# A minibinder against an Arthrobacter siderophore-interacting protein

The target was a siderophore-interacting protein from an unclassified Arthrobacter, possibly a single domain of it.

Target sequence: MTEVSNRTARRSERAPQRTDGTVSAVSAFDVVVTRVQRLSDNFQRITFGGSCLRDFGVQGATLDLRIKVMIPATRDDDAPRVNMRELLESPPEGSGWYQRWLAMDPAERGAMRTYTVRAARCDGDQPEIDVDFVMHFDAEGNGGPASLWAAAATPGDRIWLIGPNVHAATCTTAGSYGG

The starting design was a 65-residue minibinder: MKKLTKENNFYEEIQKSGKAYFIDYSGRKYIVKNAEDDGDVTLSYESDPDRTFDMDQEEVLEIIQ

Modelled complex:
Amino acid sequence: MTEVSNRTARRSERAPQRTDGTVSAVSAFDVVVTRVQRLSDNFQRITFGGSCLRDFGVQGATLDLRIKVMIPATRDDDAPRVNMRELLESPPEGSGWYQRWLAMDPAERGAMRTYTVRAARCDGDQPEIDVDFVMHFDAEGNGGPASLWAAAATPGDRIWLIGPNVHAATCTTAGSYGG
Amino acid sequence: MKKLTKENNFYEEIQKSGKAYFIDYSGRKYIVKNAEDDGDVTLSYESDPDRTFDMDQEEVLEIIQ
């Protein structure tokens, strides 16, 4: 077992307040790995594609957007996956979608990990986003689910991403720039 | 400040109290400064409250007492 996550913490400025009573919608994106590029021993850039990504992002910048990567419990392409679109679109009843996902059996739901979008090319005929995966392994080769998934990723692998929908009202988190 | 356990909905508890903490399996105390309804949790160590970092709540549940 590896340590508790050693991803570098990001200091967050004050979250923007809702000014018009709207909240950015998050959406589920069923995407496919189109390219894997090894950047260094512990660093891979994975490109995800899919026509649904035309709806991805916030108005303006798409660099540094945070997404959830839904790491599958198994890499078996024929194994059923939790349909994250249906989960997010289900009417809330008590708990919200995240708590309902969290309550599922981990062997069925897999894991959820937060990543930052490195680049987005969502305007054209073949929308894509790049995500950089920092991978951590101990001397025995043990790692967390995202490290193991990223190290084995190949074009054609499918995965759900949760992230902002460019067509929804947007709450913008201003980056830390001194004021 | 409320102590959170694996049975708590972190988002709902932070909405109620604004701040909370949990203890990991080794006894280390974490201050929970924020939690979102998508599972993002903003933390600091008690000893260094101005240096925050993020975890997914699912990750927290793997280490929490």
């Amino acid at each position: 077992m590896t340590e508790v996550s050693n991803r570098t913490a990001r200091r967050s400025e004050r979250a923007p307040q809702r000014t018009d009573g709207t909240v950015s919608a998050v959406s589920a994106f069923d995407v496919v790995v189109t390219r894997v590029q090894r950047l260094s021993d512990n660093f891979q850039r994975i490109t995800f594609g899919g026509s649904c990504l035309r709806d991805f992002g916030v108005q303006g910048a798409t660099l540094d957007l945070r997404i959830k990567v839904m790491i599958p419990a198994t890499r078996d392409d024929d194994a059923p996956r939790v349909n994250m679109r249906e989960l997010l679109e289900s009417p809330p009843e008590g708990s919200g979608w995240y708590q309902r996902w969290l309550a599922m059996d981990p062997a069925e739901r897999g894991a959820m990990r937060t990543y930052t979008v490195r680049a987005a090319r969502c305007d054209g005929d073949q929308p894509e986003i790049d995500v950089d995966f920092v991978m951590h392994f101990d001397a025995e080769g043990n790692g967390g689910p995202a490290s193991l998934w990223a190290a084995a990723a190949t074009p054609g692998d499918r995965i759900w991403l949760i992230g902002p929908n460019v067509h929804a009202a947007t709450c913008t988190t201003a980056g830390s720039y001194g004021g | 400040m409320k102590k959170l356990t694996k049975e708590n909905n972190f988002y709902e508890e932070i909405q109620k109290s604004g701040k909370a903490y949990f203890i990991d399996y080794s006894g280390r105390k974490y201050i929970v400064k924020n939690a979102e309804d998508d599972g993002d949790v903003t933390l600091s160590y008690e000893s260094d409250p101005d240096r925050t970092f993020d975890m997914d709540q699912e990750e927290v549940l793997e280490i929490i007492q």

The site on the target comprised helical residues W97, Y98, Q99, W101, L102 and R109, strand residues R66, K68 and A111 through T114, and loop residues R14 and G110. It thus placed positive charges beside aromatic and aliphatic surfaces.

All structures, and every verdict on whether binding rose, fell or held, came from computation rather than measurement. Each step mutated the best design so far, called the parent.

## 1. Position 9

With N to Q at position 9, the binder was predicted to hold the target less tightly. Both amides rested against target Q99 from a binder loop, so the extra methylene found no new partner. Binder Q57 lost its hydrogen bond to Q99, perhaps because the longer neighbour disturbed it. The starting design remained the parent.

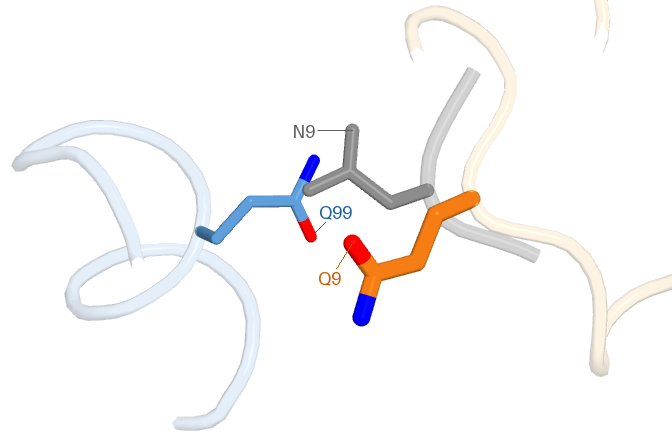
N to Q at binder position 9 beside target Q99, with the old side chain gray, the new one orange and target residues blue. Dashes in these pictures mark polar contacts in a single prediction; the text counts only contacts that most of the models share.

## 2. Positions 40 and 58

D to G at position 40, with E to D at position 58, left an about equally good binder in the prediction. On the binder's third strand, D40 had formed salt bridges with target R66 and K68 and a hydrogen bond to T114; glycine only grazed K68. In the second helix, D58 kept the glutamate's polar contacts but no longer lay against target L102 and A111.

The binder shifted, its D38 pairing with target K68 and its D56 meeting M112. Gains and losses may have cancelled, and neither mutation was kept.

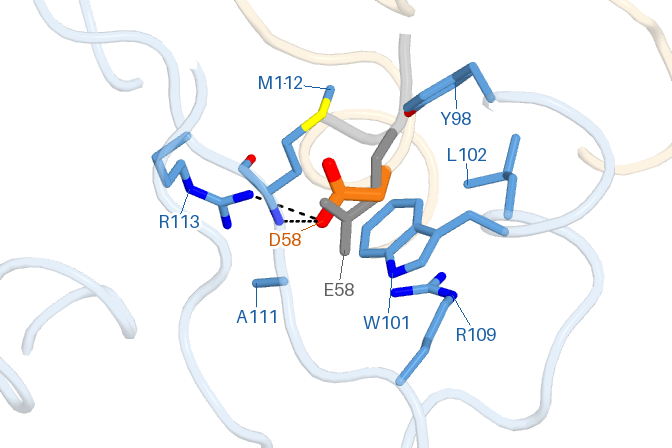
E to D at binder position 58, with target Y98, W101, L102, R109 and A111 through R113.

## 3. Positions 38 and 39

D to W at position 38, together with G to K at position 39, sharply lowered predicted affinity. The binder's loop residue D38 had leaned on target K68, while G39 lightly brushed K68 and Y98. The variant could not be placed reliably, so its contacts were unknown. Added bulk and a positive charge near K68 were both plausible liabilities. The parent stayed.

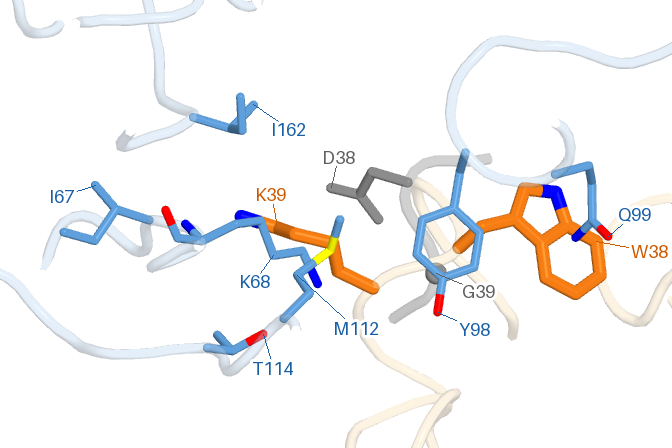
D to W at position 38 and G to K at position 39, overlaid on the parent's pose near target K68, Y98, M112 and T114.

## 4. Position 37

For D to E at position 37, the computed result was near parity with the parent, which was retained. Either acid in this binder loop made only glancing contact with target Y98, so length probably mattered little. Binder Q57 lost its contacts with target Q99 and L102 at no evident cost, suggesting that its lost hydrogen bond did not by itself explain step 1.

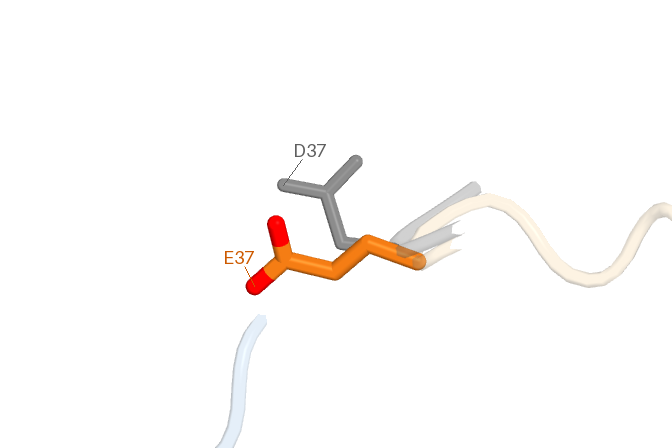
D to E at binder position 37, with no target residue near enough to draw.

## 5. Position 57

Versus the parent, the variant with Q to F at position 57 was predicted to be about as good a binder. The ring lay against target Y98 and L102, as the helical glutamine had, but could not hydrogen-bond to Q99. In a shifted pose, binder N9 left Q99, Y11 met target Y98 and Q99, and E12 bonded to target S95. This looked like an even exchange, and it was not carried forward.

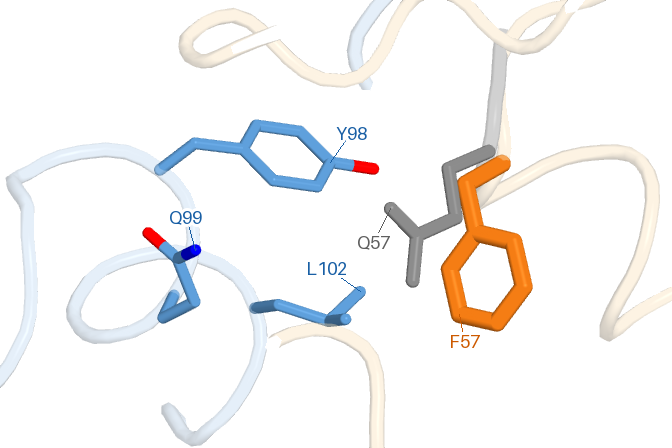
Q to F at binder position 57, with target Y98, Q99 and L102.

## 6. Position 54

With D to N at position 54, the modelled binder appeared to bind about as tightly. Both side chains, on the binder's fourth strand, only skimmed target R66, so the charge probably contributed little. Binder D40 also lost its salt bridge to target K68 without a clear penalty. The parent was unchanged.

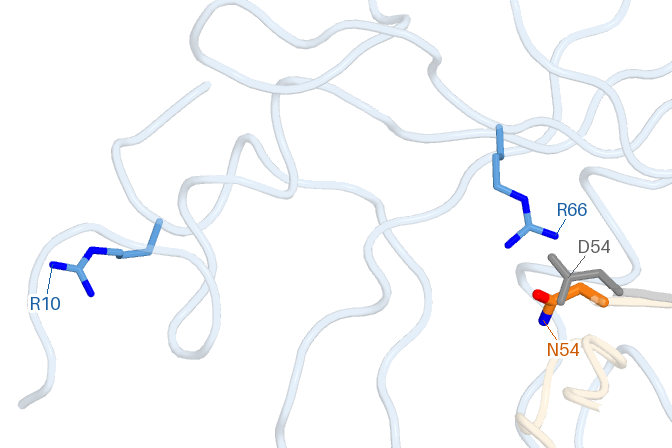
D to N at binder position 54, with target R10 and R66.

## 7. Position 58

E to D at position 58, on its own, made a stronger binder in the prediction and supplied the new parent. Like the glutamate, D58 formed salt bridges with target R109 and R113, hydrogen-bonded to the M112 backbone and rested on W101, while its own backbone bonded to Y98. It gave up contact with L102 and A111.

As the binder shifted, its E36 paired with target R11 and its D56 met M112, although Q57 lost the bond to Q99. The shorter acid may have satisfied the same polar partners while letting the binder seat better. By comparison, glycine at position 40 had apparently offset this benefit in step 2.

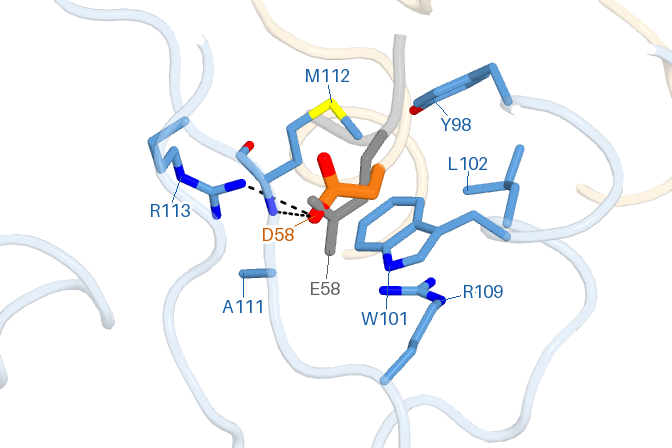
E to D at binder position 58, among target Y98, W101, L102, R109, M112 and R113.

## 8. Position 40

D to N at position 40 kept predicted affinity essentially unchanged and was not adopted. The aspartate's salt bridges to target R66 and K68 gave way to a faint touch on K68, and the shifted pose separated binder E36 from target R11. These ion pairs seemed to be worth little, as can happen when their attraction hardly repays the cost of shedding water.

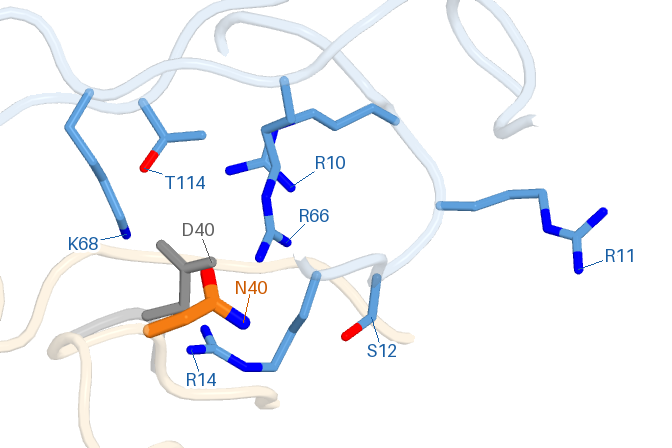
D to N at binder position 40, with target R14, R66, K68 and T114 among the residues shown.

## 9. Positions 40 and 41

For D to L at position 40 with V to L at position 41, the computed result was a gain, and this variant became the parent. L40 traded the salt bridges for packing against target R66 and T114, whose methylene and methyl groups can accommodate a nonpolar neighbour. Neither residue at position 41 touched the target consistently.

The pose adjusted: binder D38 gained a salt bridge to target R66 and contact with W97, binder D56 settled against T114, and the pairing of E36 with target R11 disappeared. Better packing, with D38 taking over R66, was a plausible explanation. However, L41 might have acted through the fold, so neither mutation could be credited alone.

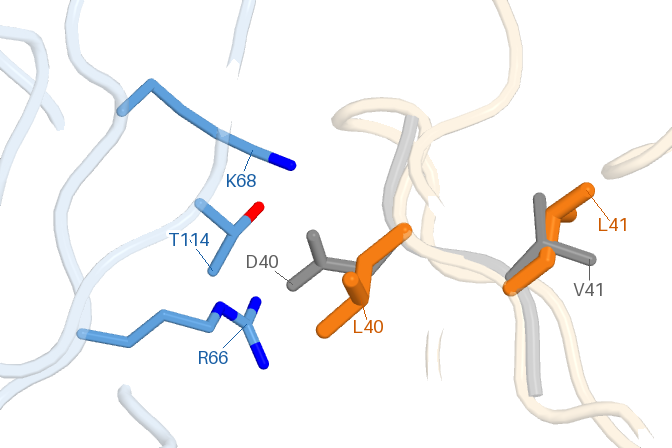
D to L at position 40 and V to L at position 41, with the old binder overlaid on the new pose near target R66, K68 and T114.

## 10. Positions 37 and 40

Versus the parent, the variant with D to K at position 37 and L to I at position 40 was predicted to be a much weaker binder, and was discarded. It took a different pose, in which I40 still met target R66 and T114 but K37 lacked the aspartate's slight contacts with R14 and Y98. Charge reversal near target R14, or isoleucine's branching close to the backbone, could have been responsible.

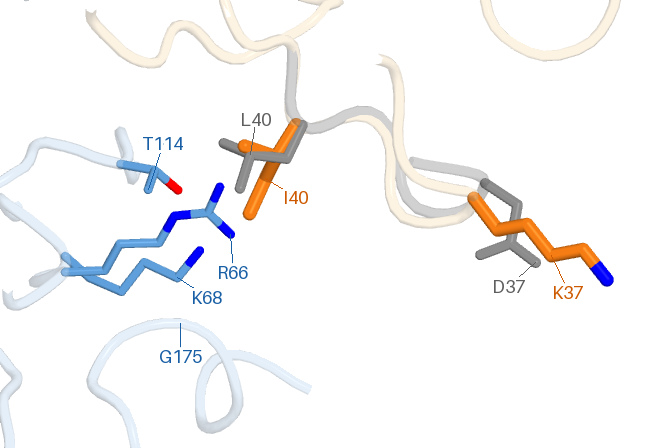
L to I at position 40 and D to K at position 37, with the old binder overlaid on the new pose near target R66, K68, T114 and G175.

## 11. Positions 38 and 62

With D to E at position 38 and E to A at position 62, the binder was predicted to bind far less tightly, so the parent stood. D38 had formed salt bridges with target R14, R66 and K68. E38 lost them all, keeping its backbone bond to K68 and its contact with W97, to which it now hydrogen-bonded. A62 dropped a marginal contact with target R113.

In the shifted pose, binder E36 picked up R66, but D58 lost its backbone bond to Y98. A misplaced carboxylate at position 38 seemed the likelier cause, although it was not tested alone.

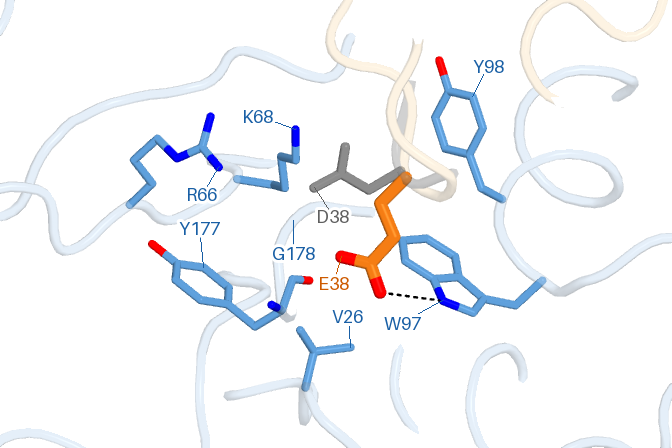
D to E at binder position 38, with target R66, K68, W97 and Y98 among the residues shown.

## 12. Position 38

D to W at position 38 left a far weaker binder in the prediction and was set aside. The indole spread across target S12, V26, K68, W97, Y98, I162 and Y177, but the aspartate's salt bridges and backbone bond vanished. Binder D58 also lost its bond to Y98, and L61 left target L102. Broad packing apparently could not replace a compact acid among these basic residues.

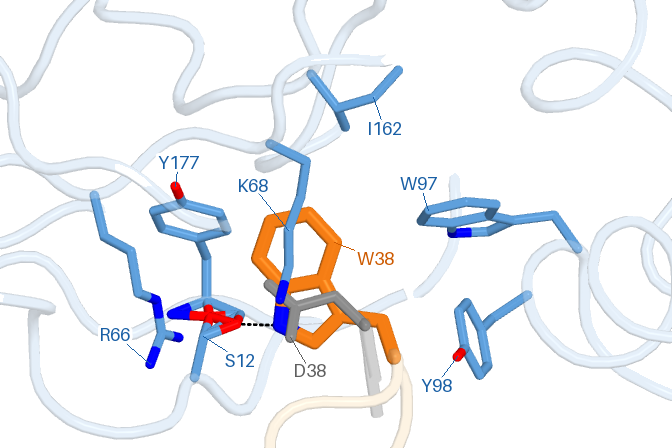
D to W at binder position 38, with target S12, R66, K68, W97, Y98, I162 and Y177.

## 13. Positions 38 and 57

D to E at position 38, with Q to K at position 57, greatly reduced predicted affinity, and the parent remained. The binder docked differently, and neither new residue held a lasting target contact. The charge network of D38 and the packing of Q57 on target Y98 and L102 were both gone. This echoed step 11, though adding lysine opposite a basic site may also have contributed.

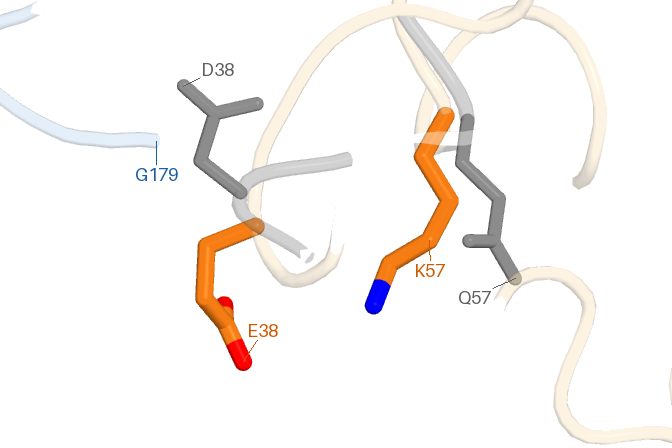
D to E at position 38 and Q to K at position 57, with the old binder overlaid on the new pose near target G179.

## 14. Position 39

For G to K at position 39, the computed result was a large loss relative to the parent, which was kept. Glycine had sat lightly against target K68 and Y98, whereas lysine found no stable partner in a different pose. Crowding, repulsion from K68 or loss of glycine's backbone freedom could explain this. With step 12, it suggested that either mutation in step 3 was damaging by itself.

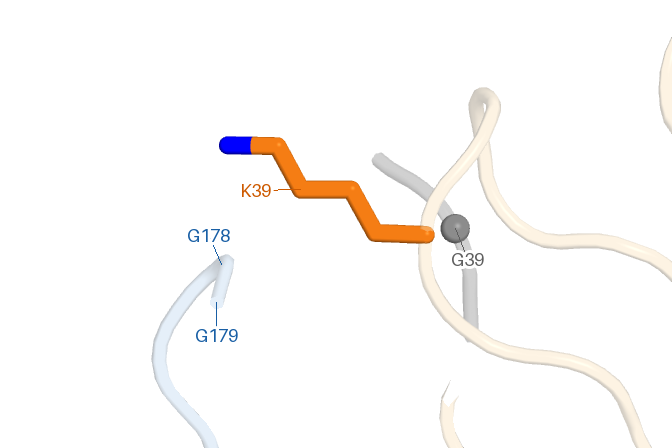
G to K at position 39, with the old binder overlaid on the new pose near target G178 and G179.

## 15. Positions 57 and 58

Versus the parent, the variant with Q to Y at position 57 and D to E at position 58 was predicted to bind much more weakly, and was not kept. Y57 preserved the packing on target Y98 and L102. E58 retained the salt bridges and M112 bond and reached A111, but lost the backbone bond to Y98. The pose shifted, and binder D56 no longer packed against T114. Undoing step 7 probably contributed, though the tyrosine's share was unresolved.

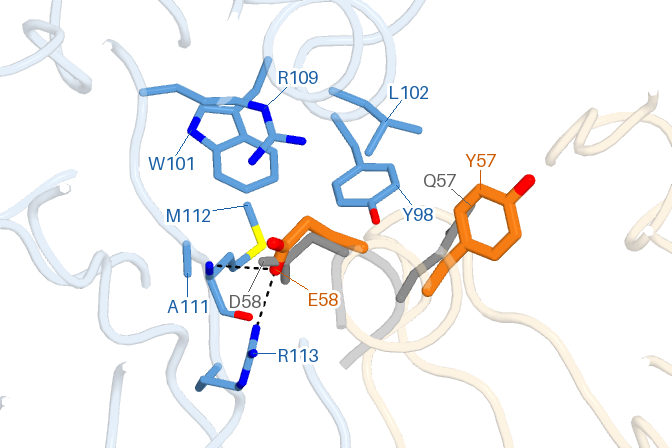
D to E at binder position 58 and Q to Y at position 57, with target Y98, W101, L102, R109 and A111 through R113.

## What the target favored

The best design came from step 9 and carried D to L at position 40, V to L at position 41 and E to D at position 58. It was predicted to bind far better than the start, with a confidently modelled interface.

Final sequence: MKKLTKENNFYEEIQKSGKAYFIDYSGRKYIVKNAEDDGLLTLSYESDPDRTFDMDQDEVLEIIQ

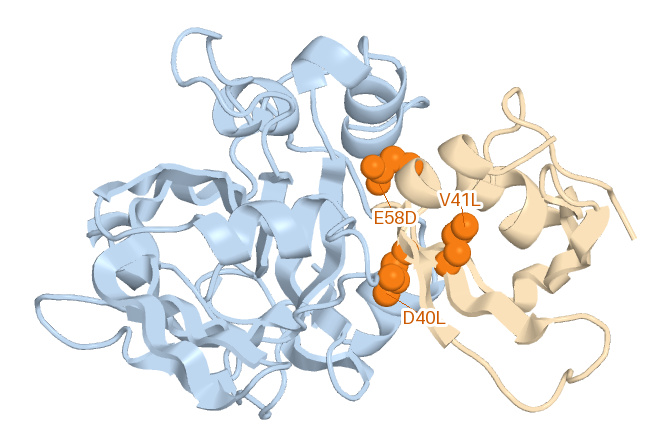
The final complex, with the target pale blue, the binder pale orange and side chains differing from the start as orange spheres.

The predictions favored short acids at binder positions 38 and 58, the former facing target R14, R66 and K68 and the latter R109, R113 and the M112 backbone. They favored glycine at position 39 and leucine at position 40 against R66 and T114, the latter tested only alongside L41. Asparagine was preferred to glutamine at position 9.

Binder D56 paired with target K68 and bonded to T114, E59 paired with R113, and L61 covered L102, though none of the three was varied. Position 57 needed, by inference, a side chain able to lie on Y98 and L102, while positions 37 and 54 tolerated conservative changes.

The predictions argued against lengthening either short acid, placing a bulky aromatic at position 38, or introducing lysine at position 39. More tentatively, they disfavored positive charge elsewhere along this basic site.